Biochemist: The target is the XRE-family helix-turn-helix domain of a Bacillus DNA-binding transcriptional regulator: MGKKRHNLIKARKRKNFTQEQLGALINKQKTVISNWETGYATPALDDAMQIAQILEEDIYNLFSGVEVQENQT

The starting antibody Fv, numbered sequentially along each chain (H: heavy, L: light, target unprefixed), is: VH: QVQLVQSGAEVKKPGSSVKVSCKASGGTFSNYMLSWVRQAPGQGLEYLGWIIALYNKAKYNEKFKGRVTITADKSTSTAYMELSSLRSEDTAVYYCARLMTSLYKEDERVSYWGQGTMVTVSS VL: DVVMTQSPLSLPVTLGQPASISCRSSQSLLDTDGETYLYWFQQRPGQSPRRLIYKVSNRSSGVPDRFSGSGSGTDFTLKISRVEAEDVGVYYCMQAFDFPYTFGQGTKLEIK

Modelled complex:
């Protein structure tokens, strides 16, 4: 198991989004959001920035303790 | 006080299209997920899709692929649902509704439904 | 699609007595965030539906405390502690765990 991103989970819950709904807003599947939250995957920078904007949270607070990759797809 | 007021009943012929409007008042339109749900006479509820106007993003039930389009106009606080290529089985009451909150600090206990729009498809 | 199955489909109840409606989902509605996306709606005759319960057990604003929800995983229950005349109508469960969101078939509550 990866390291859970508790601040990401909390921010999504505060906005009352399901993982499926949050994923839909950035054209990602529910499982992609789940993998980011459980720490099994790290979002590319563009995805992390979109999530931070949508959740109205600082990107560092959402992904602190987990390295955000600079390359993206 | 938030209200969702829908356009009036429509009678349509098969093969045509219908566009139902849903005007929100008394609240922040762009900040929540607005759902569209239908109910055929004497039947249960069926989910059509949702829109969040803030992000200009809509999602559609694949059962209606290519026939349903959901849009929103933030300046008038109005959402629209258009259903094309109408068939007799599309005869139903169409509802817009705020079923779930989607924004930070919005009161999750609050939900509301429009009054419904009867769409009748007959030859 | 997640299938939502309600029982009973018809529920005659004596005024003042309790009522219980069951809803079963074809898969767990528990998300990895610890939330369970199960909702209950009431539709009185000739009216639009209204939401009674969100996320299994939370009452919506203006819903009397005689309505309660419970359950977990795939099995959920709506209870009315003492049925009143205005409770006549059809009750629907809905999942918002996986899109498209789906409703149960409905349970028609009548006073006998």
């Amino acid at each position: 198991m990866g390291k859970k991103r508790h601040n990401l989970i909390k921010a999504r819950k505060r906005k009352n989004f399901t993982q499926e709904q949050l994923g839909a807003l950035i054209n990602k599947q529910k499982t992609v959001i789940s993998n980011w939250e459980t720490g099994y995957a790290t979002p590319a920078l563009d995805d992390a920035m979109q999530i931070a904007q949508i959740l109205e949270e600082d990107i560092y607070n959402l992904f602190s303790g987990v390295e955000v990759q600079e390359n993206q797809t | 006080q938030v209200q969702l007021v829908q356009s009036g009943a429509e009678v349509k012929k098969p093969g045509s299209s219908v566009k139902v409007s849903c005007k929100a008042s008394g609240g922040t339109f762009s900040n929540y997920m607005l759902s569209w749900v239908r109910q055929a006479p004497g039947q249960g509820l069926e989910y059509l899709g949702w829109i969040i106007a803030l992000y200009n993003k809509a999602k559609y039930n694949e059962k209606f692929k290519g026939r349903v389009t959901i849009t929103a106009d933030k300046s008038t606080s109005t959402a629209y649902m258009e259903l094309s290529s109408l068939r007799s089985e599309d005869t139903a009451v169409y509802y817009c509704a705020r079923l779930m909150t989607s924004l930070y600090k919005e009161d999750e206990r609050v939900s509301y439904w429009g009054q419904g729009t009867m769409v009748t498809v007959s030859s | 699609d997640v299938v939502m199955t309600q029982s009973p489909l018809s529920l005659p109840v004596t005024l003042g007595q309790p009522a219980s409606i069951s809803c079963r989902s074809s898969q767990s509605l528990l998300d990895t965030d610890g939330e369970t996306y199960l909702y209950w709606f009431q539709q009185r005759p000739g009216q639009s539906p209204r939401r009674l319960i969100y996320k299994v057990s939370n009452r919506s604003s203006g819903v009397p405390d005689r309505f309660s929800g419970s359950g977990s995983g795939t099995d959920f229950t709506l209870k009315i502690s003492r049925v009143e005349a205005e409770d006549v109508g059809v009750y629907y469960c809905m999942q918002a765990f996986d899109f498209p969101y789906t409703f149960g078939q409905g349970t028609k509550l009548e006073i006998k």

Structural biologist: Every structure and outcome here comes from computational prediction, not from an assay.

Biochemist: What does H:K59F/H:L103Q do?

Structural biologist: Predicted binding is reduced. Phenylalanine rests against E20 and A24 but cannot replace the H:K59 salt bridge to E20. H:Q103 gains hydrogen bonds to K15, apparently too little to compensate.

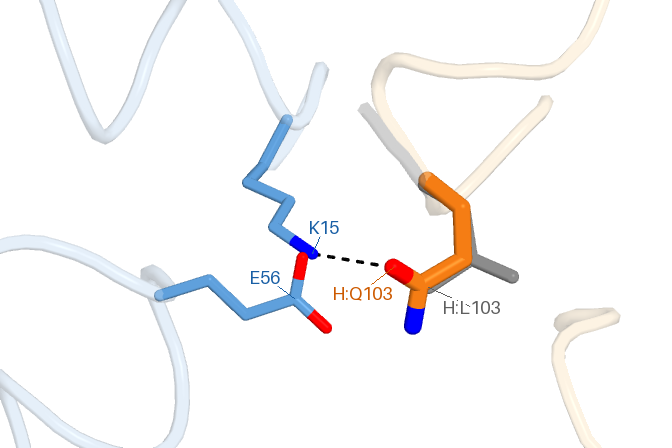
H:L103Q near K15 and E56, with the old side chain gray, the new one orange and target residues blue. The close-ups each come from a single predicted structure, whose polar contacts are dashed; the text goes by what most predictions agree on, which may be fewer bonds.

Biochemist: And H:Y55M/H:L103H?

Structural biologist: It strongly underperforms in silico. In the parent sequence, H:Y55 covers the hydrophobic L25 and I54, while H:L103 only grazes R14 and K15. Losing the aromatic ring may matter, but this variant cannot be placed reliably on the target.

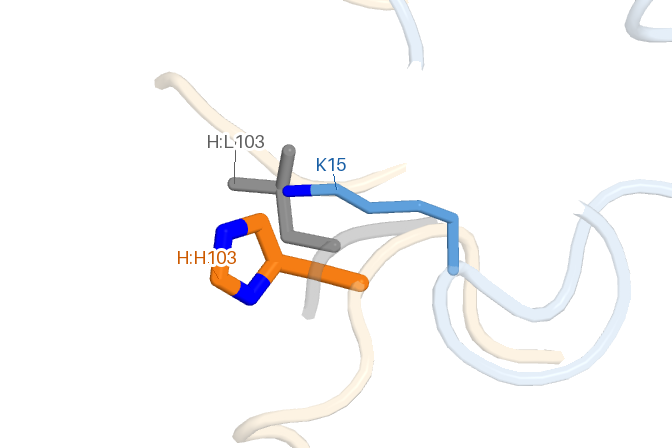
H:L103H beside K15.

Biochemist: What about L:D33E/L:E35D, in CDR-L1?

Structural biologist: Predicted binding is essentially unchanged, so the parent sequence stays. The longer L:E33 trades a salt bridge with R12 for one with K4, while L:D35 retains the bridge to K13. This basic patch seems to accept either arrangement of acids.

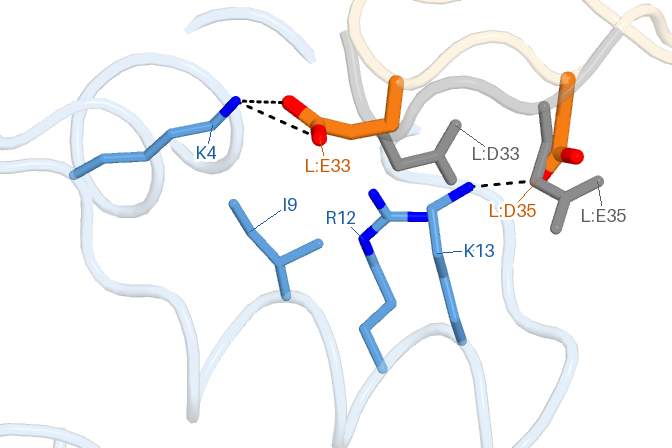
L:D33E/L:E35D with K4, I9, R12 and K13.

Biochemist: How does L:E35Y/L:Y101R fare?

Structural biologist: It is computed to be unfavorable. It removes the acid paired with K13 and the tyrosine hydrogen-bonded to E20 and Q21. Either loss could matter, and no dependable pose shows what replaces them.

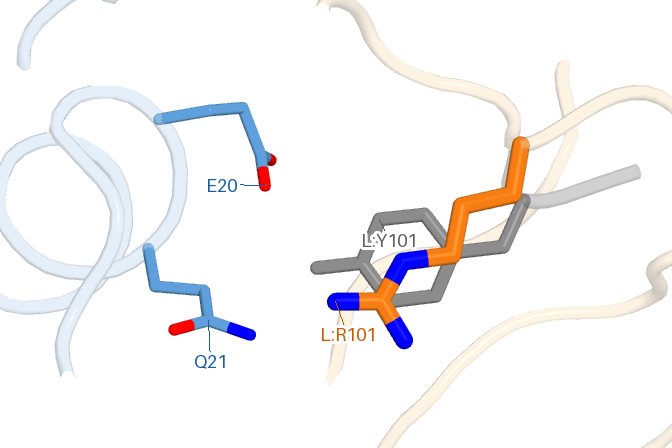
L:Y101R with E20 and Q21.

Biochemist: And H:L103D/L:T32E?

Structural biologist: The pair is about neutral in silico and is not kept. H:D103 finds no consistent partner. L:E32 preserves the hydrogen bond to Q19 and adds one to S34, but approaches the negatively charged E37, and L:E35 loses its salt bridge to K13. Gains and losses may cancel.

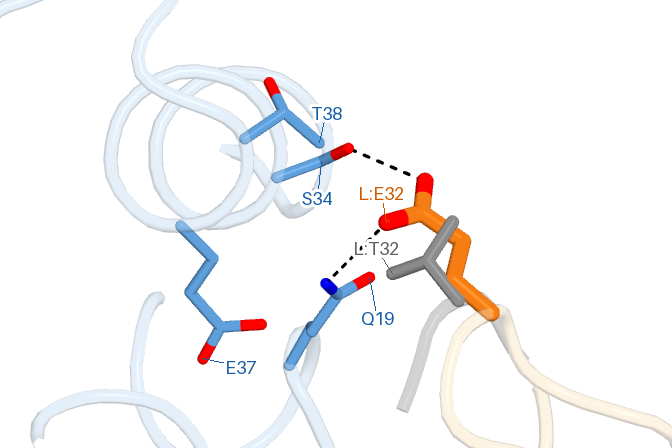
L:T32E among Q19, S34, E37 and T38.

Biochemist: What comes of H:W50S/H:L103R?

Structural biologist: Predicted binding is greatly reduced. Serine is probably too small to cover A24 as H:W50 does, and arginine brings a positive charge to a position near R14 and K15. The modelled placement is too uncertain to tell which matters.

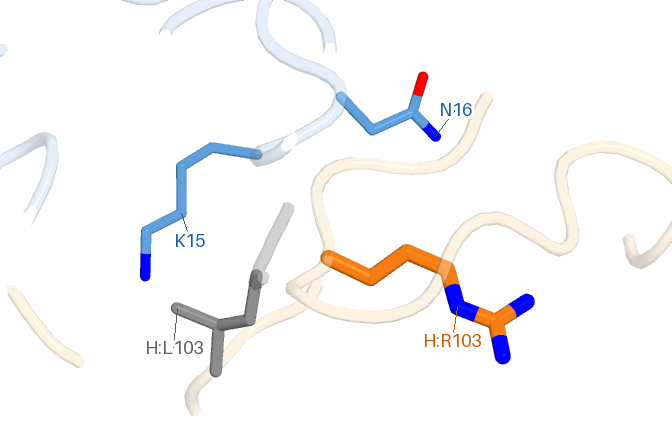
H:L103R near K15 and N16.

Biochemist: What happens with H:I52M?

Structural biologist: Predicted binding is improved, and this becomes the parent sequence. Isoleucine in CDR-H2 scarcely reaches F17 and L25, whereas methionine settles against both, and against Q21. Its longer, flexible side chain probably fills this largely hydrophobic patch better.

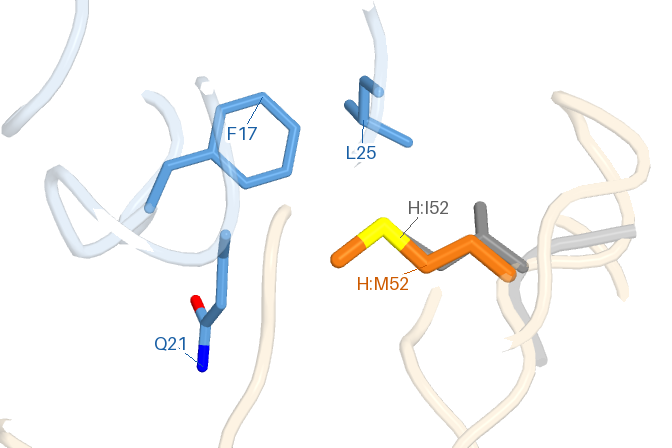
H:I52M with F17, Q21 and L25.

Biochemist: And H:Y55R/L:A96Y?

Structural biologist: It is predicted to impair binding severely. H:R55 hydrogen-bonds to Q50 and Q53 but loses the contact tyrosine now makes with F17. L:Y96 reaches Q21, where alanine only brushes T18. The antibody shifts, and H:M52 leaves Q21. Either the charge on a hydrophobic patch or the added bulk could be responsible.

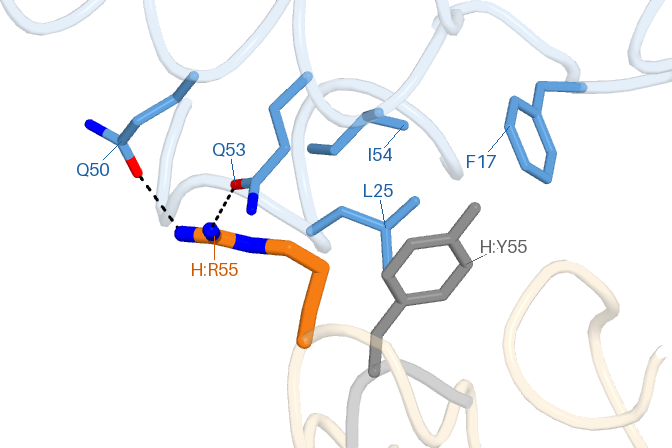
H:Y55R among F17, L25, Q50, Q53 and I54.

Biochemist: What of H:Y104E/L:Y37M?

Structural biologist: This variant underperforms in silico. H:Y104, in CDR-H3, lies against K15 and hydrogen-bonds to it, whereas glutamate here merely skims N16. L:M37 preserves the contact with T18, but H:Y55 loses I54 and L:K55 loses its hydrogen bond to N16. Neither substitution can be blamed alone.

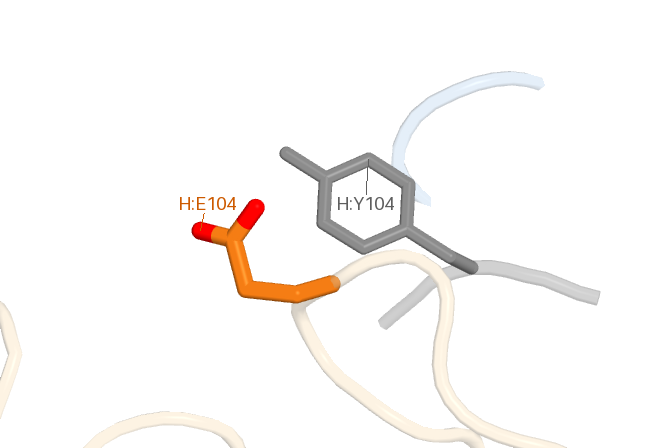
H:Y104E, with the parent antibody superimposed on the variant's pose and no target residue near enough to draw.

Biochemist: How about H:Y104G/L:F97H?

Structural biologist: It outperforms the parent sequence in silico, and both substitutions are carried forward. H:G104 forms a backbone-to-backbone hydrogen bond with K15, while H:T101 and H:S102 bond to N16 in place of L:K55. Glycine may let the loop settle closer. In CDR-L3, histidine keeps the backbone hydrogen bond to K30 and adds one through its polar ring, so either change could contribute.

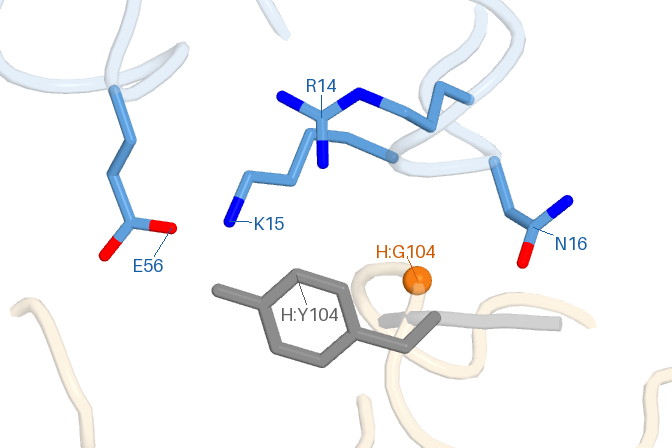
H:Y104G with R14, K15, N16 and E56.

Biochemist: And H:Y55N/L:F99R?

Structural biologist: That is computed to be highly unfavorable. Asparagine hydrogen-bonds to the backbone of A24 and L25 but gives up F17 and I54. L:R99 forms a salt bridge with E20, which phenylalanine simply leans on, yet H:K59 loses its own. The likely net effect is less hydrophobic cover with no extra charge pairing.

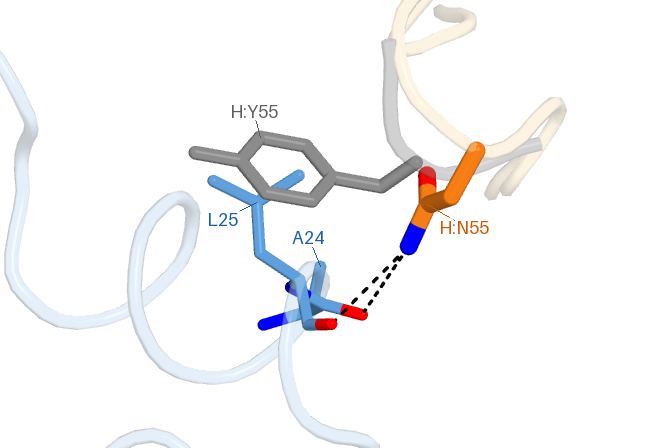
H:Y55N beside A24 and L25, with the parent antibody superimposed on the variant's pose.

Biochemist: What does H:G104E/L:H97N do?

Structural biologist: It is predicted to improve binding and becomes the parent sequence. H:E104 forms salt bridges with R14 and K15, which plausibly outweigh its closeness to E56 and the loop's lost hydrogen bonds to N16. L:N97 keeps only the backbone bond to K30. The same glutamate makes no such bridges alongside L:Y37M, so its value seems to depend on the surrounding sequence.

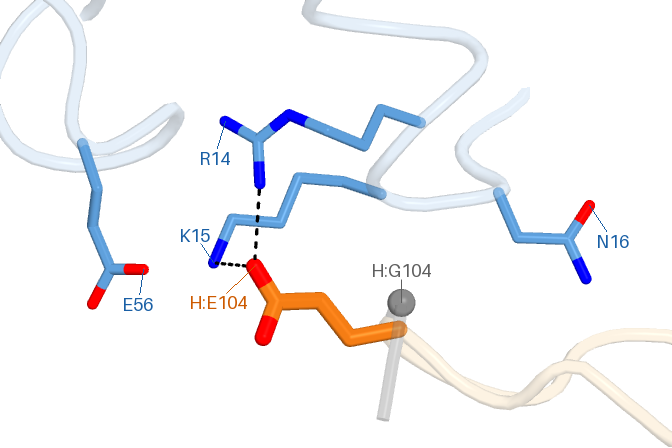
H:G104E with R14, K15, N16 and E56.

Biochemist: And H:M33R/L:E35Y?

Structural biologist: In silico, it underperforms by a wide margin. In the parent sequence, H:M33 of CDR-H1 sits against Q21 and L:E35 pairs with K13. Arginine may crowd the first site, and tyrosine lacks the charge for the second, but no trustworthy structure confirms either idea.

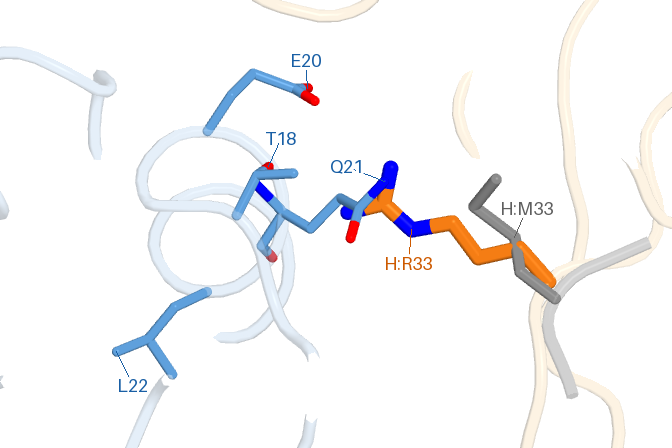
H:M33R near T18, E20, Q21 and L22, with the variant superimposed on the parent's pose.

Biochemist: What is the effect of L:D33K?

Structural biologist: Predicted binding is sharply reduced. Lysine touches I9 and K13 but loses aspartate's salt bridge to R12 and backbone hydrogen bond to K13. Its neighbors lose contacts too, including L:D31 with K30 and L:T32 with S34. Repulsion from R12 and K13 probably unsettles the loop.

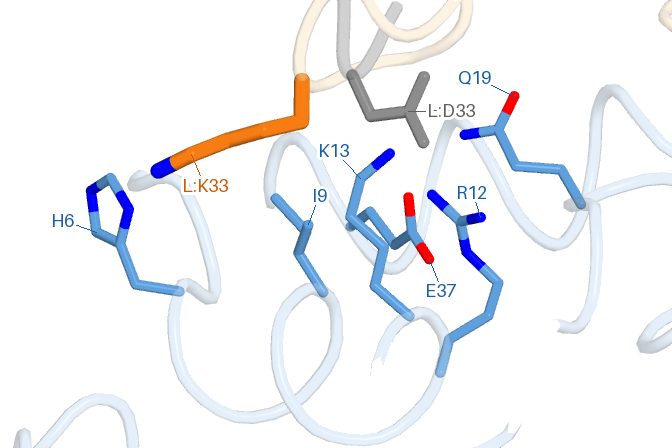
L:D33K among target residues H6, I9, R12, K13, Q19 and E37.

Biochemist: And H:S102G?

Structural biologist: It makes little difference to predicted binding and is not kept. Serine hardly meets K15 and N16, while glycine bonds to N16 through its backbone. H:E104 loses its bridge to R14, perhaps offsetting that gain.

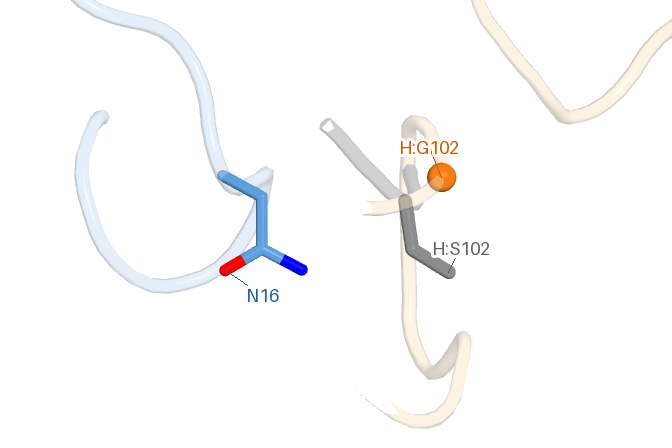
H:S102G beside N16.

Biochemist: How does L:Y101W fare?

Structural biologist: This substitution is computed to be very unfavorable. Tyrosine hydrogen-bonds to E20 and Q21 and lies against E20, whereas tryptophan retains only the bond to E20. H:Y55 also loses I54. The site seems to need tyrosine's size and hydroxyl, beyond just an aromatic ring.

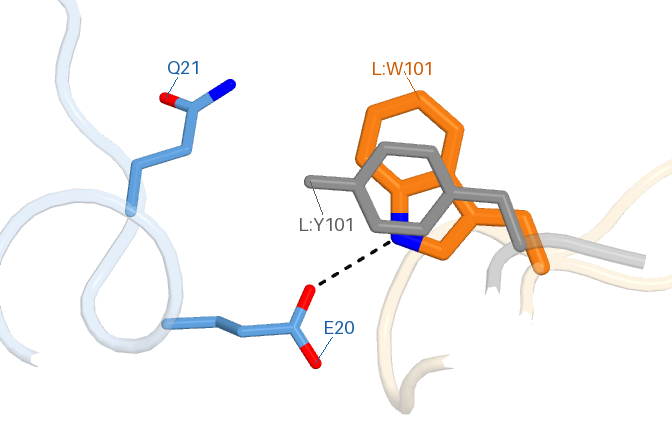
L:Y101W with E20 and Q21.

Biochemist: And L:D33S?

Structural biologist: Predicted binding is about unchanged, and the parent sequence stays. Serine replaces the R12 salt bridge with a hydrogen bond and keeps the backbone bond to K13, though L:D31 loses its bridge to K30. It also removes a negative charge near E37. The acid thus looks dispensable, suggesting that L:D33K suffers from lysine's charge or length.

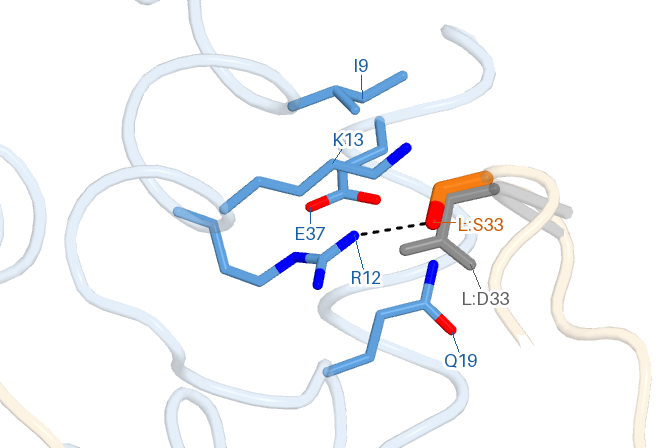
L:D33S among I9, R12, K13, Q19 and E37.

Biochemist: Which sequence ranks highest overall?

Structural biologist: The one carrying H:I52M/H:Y104E/L:F97N, which far outperforms the start in silico and has a confidently predicted interface: VH: QVQLVQSGAEVKKPGSSVKVSCKASGGTFSNYMLSWVRQAPGQGLEYLGWIMALYNKAKYNEKFKGRVTITADKSTSTAYMELSSLRSEDTAVYYCARLMTSLEKEDERVSYWGQGTMVTVSS VL: DVVMTQSPLSLPVTLGQPASISCRSSQSLLDTDGETYLYWFQQRPGQSPRRLIYKVSNRSSGVPDRFSGSGSGTDFTLKISRVEAEDVGVYYCMQANDFPYTFGQGTKLEIK

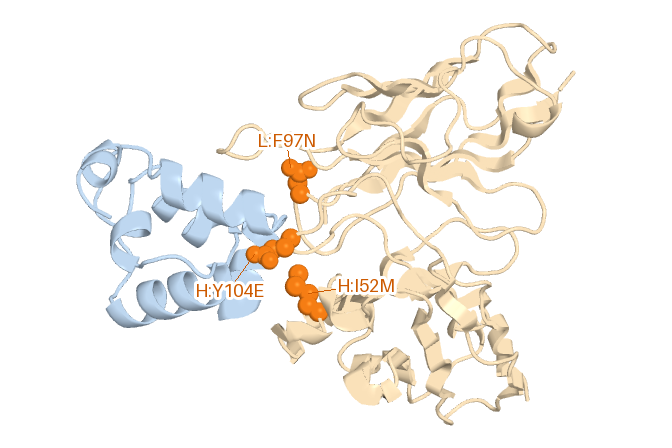
The final complex, with the target pale blue, the antibody pale orange and side chains that differ from the start as orange spheres.

Biochemist: So what does this target want from a binder?

Structural biologist: The predictions favor hydrophobic cover over F17, A24, L25 and I54, supplied by H:W50, H:M52 and H:Y55, with the methionine the only gain isolated by a single substitution. Around E20 and Q21, they favor tyrosine at L:101, accompanied by the positive H:K59 and the nonpolar H:M33 and L:F99. The basic stretch from R12 to K15 is met by acids at H:104 and L:35 and an acid or serine at L:33, while L:97 holds K30 through its backbone.

They argue against lysine at L:33 and tryptophan at L:101. Replacing H:Y55 also looks costly, since every variant that does so falls far behind in silico, although each carries a second substitution.